The target was a type II toxin-antitoxin system RelE/ParE family toxin from Methylocystaceae.

Target sequence: MRQLVYSGAARRSRGELLEYLTIEMGAEALARPIVSRIEEQCSKLAEPPTILGRPCDDLSPGLRSFPFRGYATFMRYRETTLEIVNILHSRRGPDAIMSANEH

Starting minibinder sequence: MSEEEKQLAEVMADLLELQFESIVEDTPEAGEEKVIEMLEKFLSDNLLDSGGPEEIEKFSREFIKEKVKEWRESQ

Here is the predicted structure of the unmutated complex.
């Protein structure tokens, strides 16, 4: 089992997602379960020794993505960790990953 | 299945169930065939692309069909 690690950008994006969904759905109580499902998904991705997710090597070596509800979680498997690099809306596209990683 | 394959199958089932819940919530108008199609595409694109044993693929496809059938019967 790999240790799950969120980057600074991923933690910020998770907070922004909660805020956005709270406004969209009208209550944090409705939004929080969706964010919790993304977090549960990330935890499950770290459990097996196998590598999961869709390869995104053309954006960055070793990068993978995993979809949920119009968002994509971008991640990188390392020897003992799974790093969550960012969580982005699908319309922003893969190119937005490079900008997010700078912060 | 081996013990390692059973563990992977459990992860696959959990990930497929999370995705299933998302699909039925986001596209409530989708019928049984469409939901199966969406889950099988999700499986192929995101879970099997990394190379899984044939037994894991078989388990996952059966899990999808059974999950959607149970959902349809509960509606």
């Amino acid at each position: 089992m790999r240790q799950l690690v969120y980057s600074g950008a991923a933690r910020r994006s998770r907070g922004e997602l909660l805020e956005y969904l709270t406004i969209e759905m009208g209550a944090e109580a409705l939004a929080r379960p969706i964010v919790s499902r993304i977090e549960e998904q990330c935890s499950k991705l770290a459990e097996p020794p196998t590598i999961l997710g869709r390869p995104c090597d053309d954006l960055s070596p070793g990068l993978r993505s995993f979809p949920f509800r119009g968002y994509a979680t971008f991640m990188r498997y390392r020897e003992t960790t799974l790093e969550i690099v960012n969580i982005l809306h699908s319309r922003r596209g893969p190119d937005a990953i490079m900008s997010a990683n700078e912060h | 299945m081996s013990e390692e394959e059973k563990q992977l199958a459990e992860v696959m089932a959990d990930l497929l169930e999370l995705q299933f819940e998302s699909i039925v919530e986001d596209t409530p108008e989708a019928g049984e065939e469409k939901v199966i199609e969406m889950l099988e595409k999700f499986l192929s694109d995101n879970l099997l692309d990394s190379g899984g044993p044939e037994e894991i693929e078989k388990f996952s496809r059966e899990f999808i069909k059974e999950k959607v059938k149970e959902w349809r019967e509960s509606q």

All structures were generated by a model, and the effects on binding were predicted from them, not measured.

## Design 1: E21W/E25K

E21W/E25K, in helix 1, likely gave a far poorer binder than the starting design. E21 had only grazed target R37, and W21 found no steady partner. E25 had formed salt bridges with target R37 and R69, whereas K25 merely brushed R69. Placing a positive charge beside these arginines plausibly hurt, although the tryptophan may have contributed.

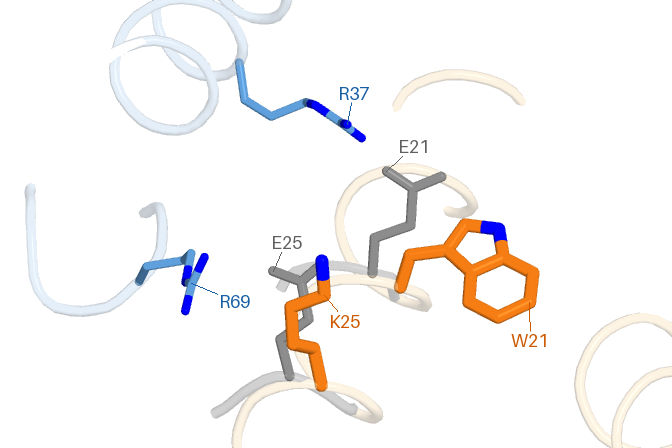
E25K and E21W with target R37 and R69, showing old side chains in gray, new ones in orange and target residues in blue. Only one of the repeated predictions is pictured each time, with dashes for its possible hydrogen bonds; the discussion ignores those that don't recur across predictions.

## Design 2: D14A/D49S

Against the target, D14A/D49S made for a better predicted binder than the starting design. In helix 1, A14 still lay against target K44 but gave up the aspartate's salt bridge. In the binder's loop, D49 had rested on target P55, while S49 hydrogen-bonded to the backbone of target G53. Its neighbor S50 lost a hydrogen bond to the backbone of target I51. A small, neutral side chain may have suited this target loop, but neither mutation was tested alone. Both were carried forward.

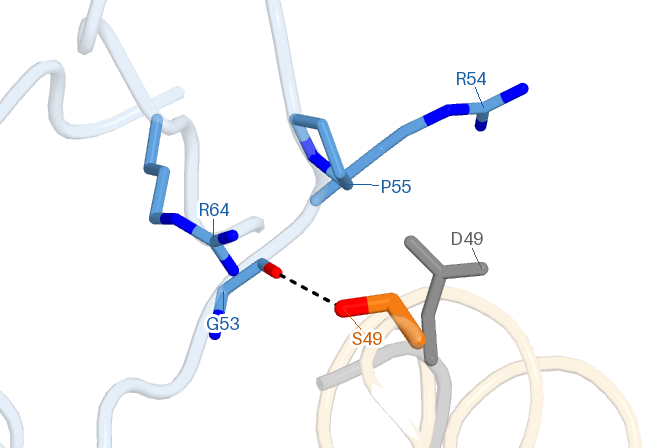
D49S with target G53, R54, P55 and R64.

## Design 3: L18S/L48R

With L18S/L48R added, binding was predicted to be far poorer than for the best design so far. L18, in helix 1, had packed against R37, E40 and Q41 on a target helix, a surface that serine hardly reached. Binder loop position 48 made no steady contact before or after. Other interactions also disappeared, including the hydrogen bond from S49 to target G53. Lost hydrophobic bulk at position 18 seemed the likelier cause.

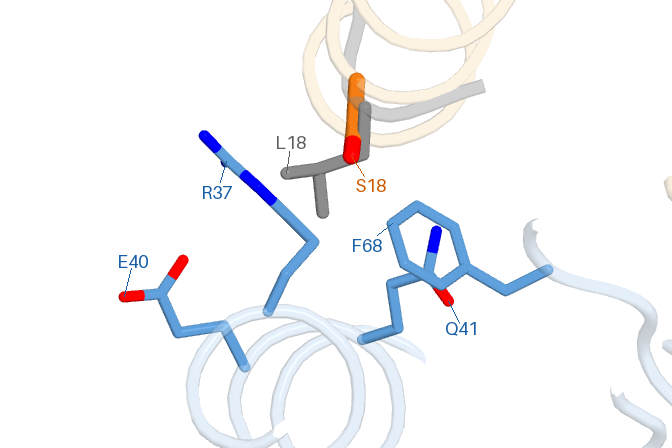
L18S with target R37, E40, Q41 and F68.

## Design 4: E25I/D26N

Introducing E25I/D26N left predicted binding about the same, and the pair was not kept. Both acidic residues in helix 1 had formed salt bridges with target R69. Afterward, I25 only skimmed that arginine, while N26 hydrogen-bonded to it. This suggested that a neutral polar partner could serve R69 about as well.

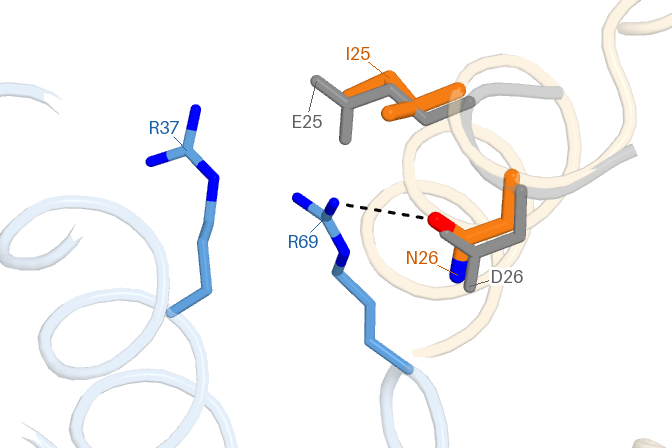
D26N and E25I with target R37 and R69.

## Design 5: L8Q/S50T

L8Q/S50T likely produced a poorer binder than the best design so far. In helix 1, L8 had sat against target P48, whereas Q8 leaned on target T50. In the binder's loop, threonine lost serine's hydrogen bond to target R64 and made only glancing contact with target I51 and R64. Either the missing nonpolar contact with proline or the missing hydrogen bond could have mattered.

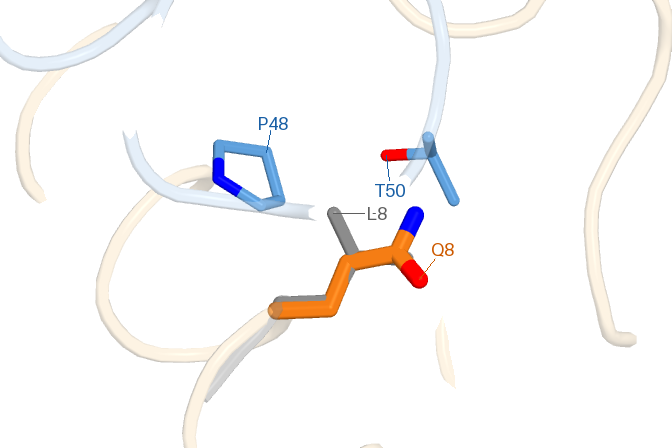
L8Q with target P48 and T50.

## Design 6: L18I

L18I made for a better predicted binder and was carried forward. Isoleucine kept leucine's contacts with target R37, E40 and Q41 and also reached target F68, although binder D26 stopped packing against target R69. As the only mutation, it accounted for the gain. The two side chains are equal in size, so branching closer to the backbone probably gave the better fit.

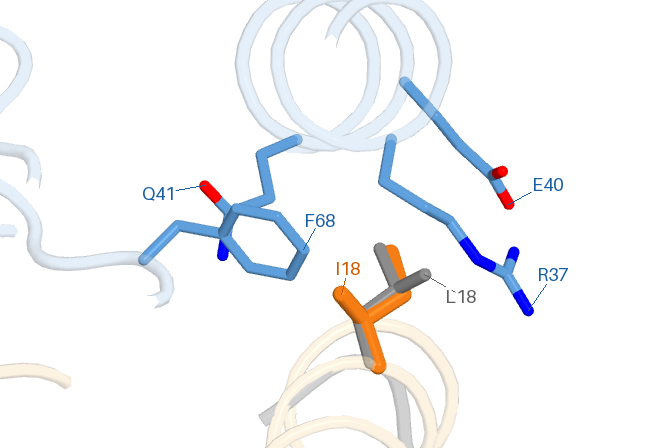
L18I with target R37, E40, Q41 and F68.

## Design 7: E17Q

With E17Q, binding was expected to be comparable to that of the best design so far, which stayed unchanged. Neither glutamate nor glutamine at this helix 1 position engaged the target steadily, so the charge apparently mattered little.

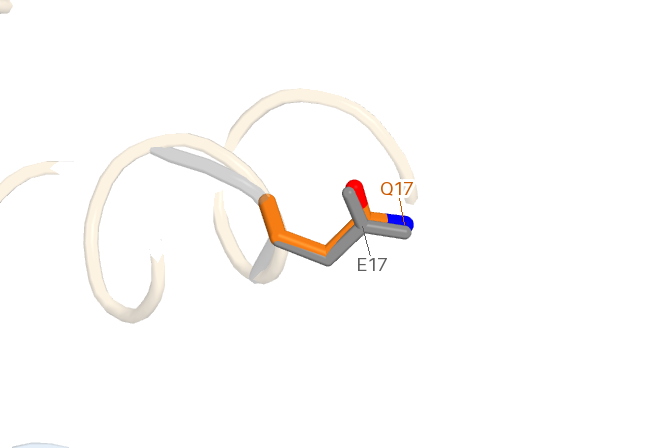
E17Q, with no target residue near enough to be drawn.

## Design 8: I18Y/D45Y

Introducing I18Y/D45Y lowered predicted binding. Y18 still met target R37 and Q41 but lost isoleucine's packing against E40 and F68. In helix 2, D45 had formed a salt bridge with target R54, while Y45 only brushed target G53 and R54. An aromatic ring may have fitted poorly at position 18, though the lost charge pair offered another explanation.

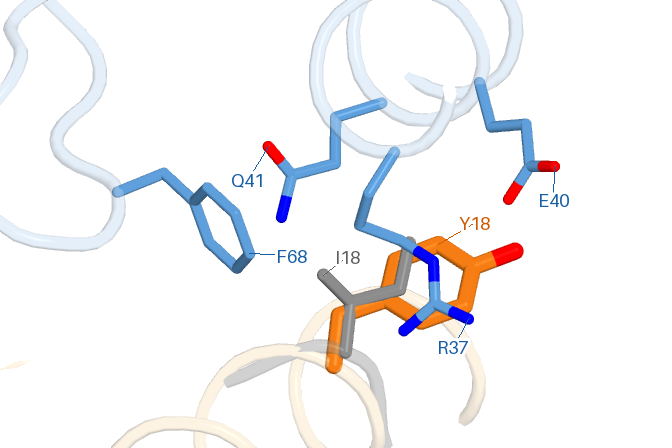
I18Y with target R37, E40, Q41 and F68.

## Design 9: V11M/D26E

V11M/D26E, both in helix 1, likely gave a far poorer binder than the best design so far. V11 had nestled against target K44 and P48, whereas M11 contacted P48 and L52. E26 kept the salt bridge to target R69 and packed against it, while binder S22 lost its packing there. The longer side chains may have disturbed the fit, but the contacts did not explain so large a drop.

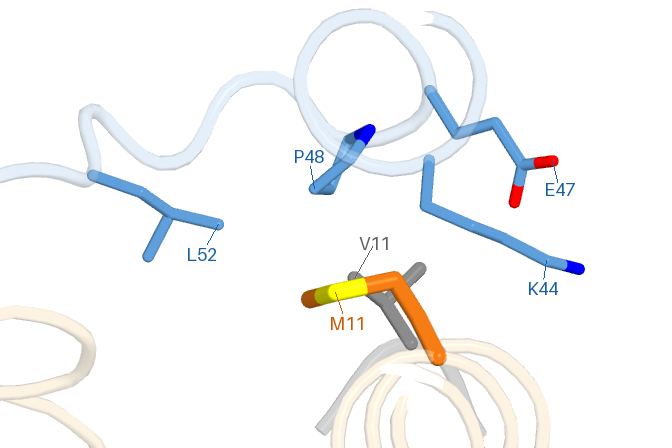
V11M with target K44, E47, P48 and L52.

## Design 10: V11D/I18S

Against the target, V11D/I18S made for a far worse predicted binder. D11 remained on target P48 but brought a negative charge close to target E47. S18 exchanged isoleucine's broad packing for a hydrogen bond to target K44. Binder L8 also lost contact with target P48, and binder L15 with target Q41 and F66. Charge repulsion and reduced hydrophobic surface probably loosened helix 1's hold on the target.

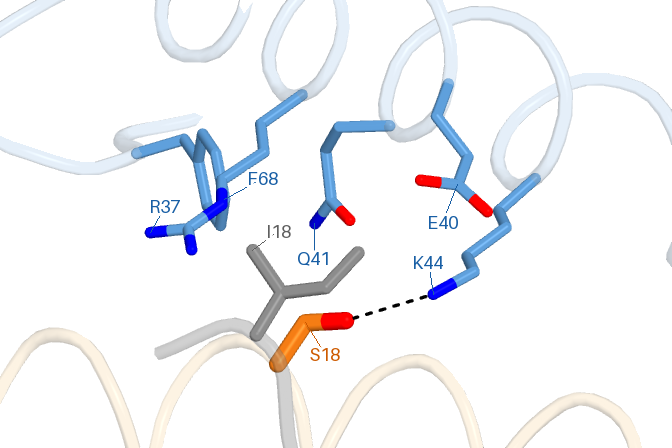
I18S with target R37, E40, Q41, K44 and F68.

## Design 11: E21D/E25D

When E21D/E25D was made, predicted binding was comparable, and the best design so far stood. Both helix 1 side chains became shorter but stayed acidic. D21 preserved the salt bridge with target R37, while D25 lost the one with target R69 and scarcely reached it. As in design 4, a salt bridge from position 25 appeared dispensable.

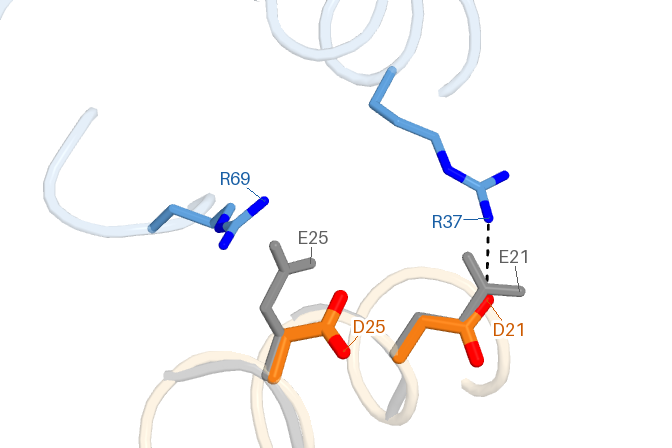
E21D and E25D with target R37 and R69.

## Design 12: S22G/G52V

Introducing S22G/G52V raised predicted binding, and both mutations were carried forward. In helix 1, S22 had packed against target F68 and R69, which glycine only grazed. In the binder's loop, G52 had no steady contact, and valine lightly touched target T50.

These direct contacts did not explain the gain, but others shifted. Binder Q19 gained a hydrogen bond to target Q41, S50 regained its bond to the backbone of target I51, and D26 packed against target R69, while E25 lost its salt bridge. The binder may have settled differently, through either mutation or both.

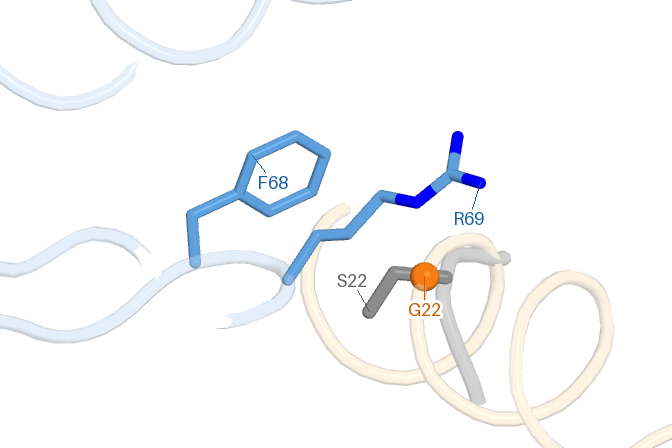
S22G with target F68 and R69.

## Design 13: S50K

S50K, in the binder's loop, was predicted to be on par with the best design so far and was not kept. Serine had hydrogen-bonded to target R64 and the backbone of target I51, while lysine found no lasting contact. Binder S49 left target G53 and P55 and bonded to the I51 backbone instead, which may have compensated.

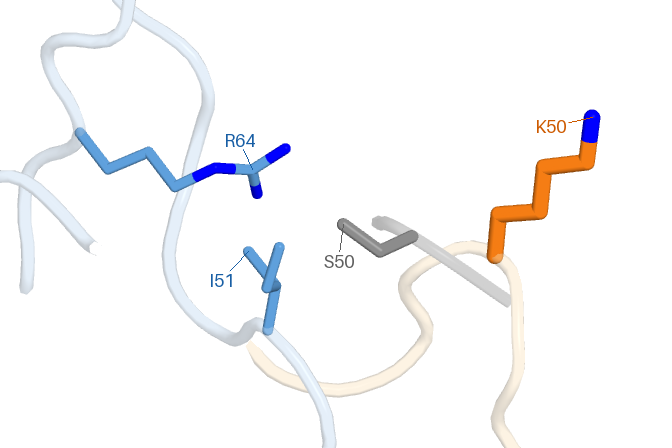
S50K with target I51 and R64.

## Design 14: E21L/L47Q

E21L/L47Q made for a worse predicted binder. L21 lay against target R37 but could not form glutamate's salt bridge. In helix 2, L47 had packed against target F66, whereas Q47 met target P55. Binder S49 also lost its contacts with target G53 and P55. Gains elsewhere, including a salt bridge from E25 to target R69, apparently did not offset these losses.

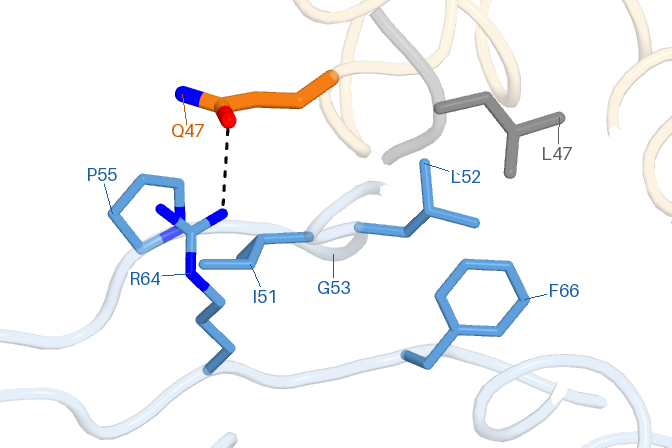
L47Q with target I51, L52, G53, P55, R64 and F66.

## Design 15: L8N/S49N

With L8N/S49N, binding was expected to be poorer than for the best design so far. L8 had covered target P48 and T50, but N8 hardly touched P48. N49 kept serine's hydrogen bonds to target G53 and R64 without its packing against P55, and binder S50 lost its bond to R64. As in design 5, the result was consistent with a preference for leucine at position 8, but again a loop mutation came with it.

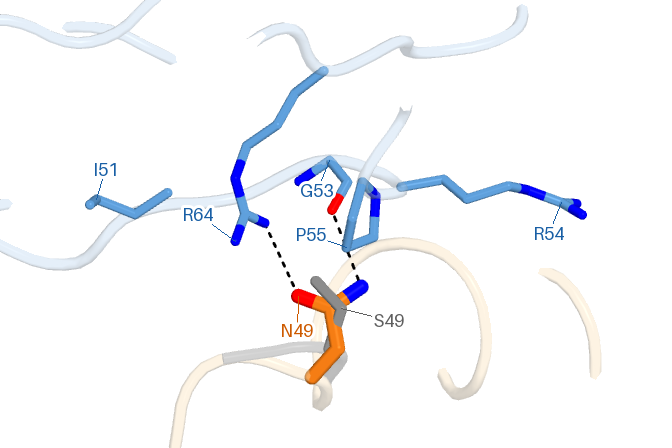
S49N with target I51, G53, R54, P55 and R64.

## Design 16: L15Y/L47K

Introducing L15Y/L47K sharply lowered predicted binding. L15, in helix 1, had packed against target Q41, K44 and F66, and L47 had met F66 from helix 2. The mutant could not be placed reliably on the target, so its contacts were unknown. A bulkier ring and a new charge plausibly disrupted the hydrophobic cluster around F66.

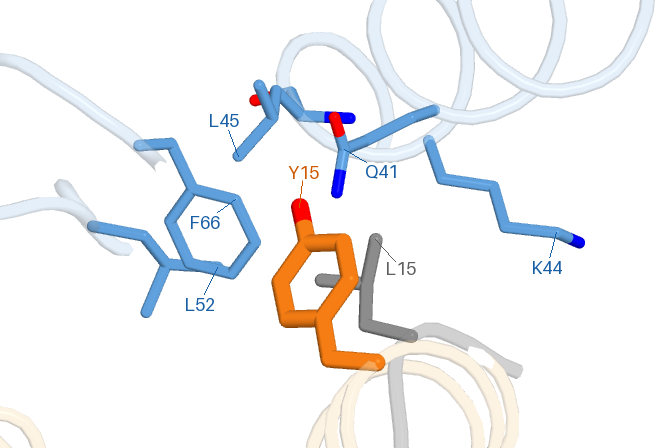
L15Y with target Q41, K44, L45, L52 and F66.

## What the predictions favored

The best design overall was design 12, which carried D14A/L18I/S22G/D49S/G52V. It was predicted to bind far better than the starting design, and its interface was modelled with confidence.

Its sequence: MSEEEKQLAEVMAALLEIQFEGIVEDTPEAGEEKVIEMLEKFLSDNLLSSGVPEEIEKFSREFIKEKVKEWRESQ

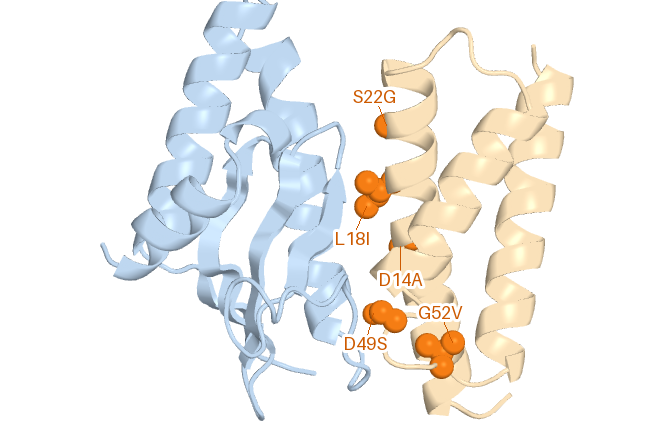
The whole final complex, with the target in pale blue, the binder in pale orange and side chains that differ from the start as orange spheres.

The predictions favored an aliphatic face on binder helix 1: L8 and V11 against target P48, L15 against target Q41, K44 and F66, and I18 spanning the target helix and F68. Of the retained mutations, only L18I was tested alone. From helix 2, F42, N46 and L47 also met target F66, though the first two were never varied.

Around this core, the favored binder had serines at 49 and 50 bonding to the target's loop backbone and R64, Q19 bonding to target Q41, an acid at 21 for target R37, and an acidic or neutral hydrogen-bond acceptor at 26 for target R69. Small residues at 14 and 22 and valine at 52 accompanied predicted gains, while positions 17, 25 and 50 tolerated some change.

The changes to avoid, inferred from paired mutations, were polar or charged replacements at binder positions 8, 11, 18 and 47, larger side chains at 11, 15 and 18, and like charges near target E47, R37 or R69.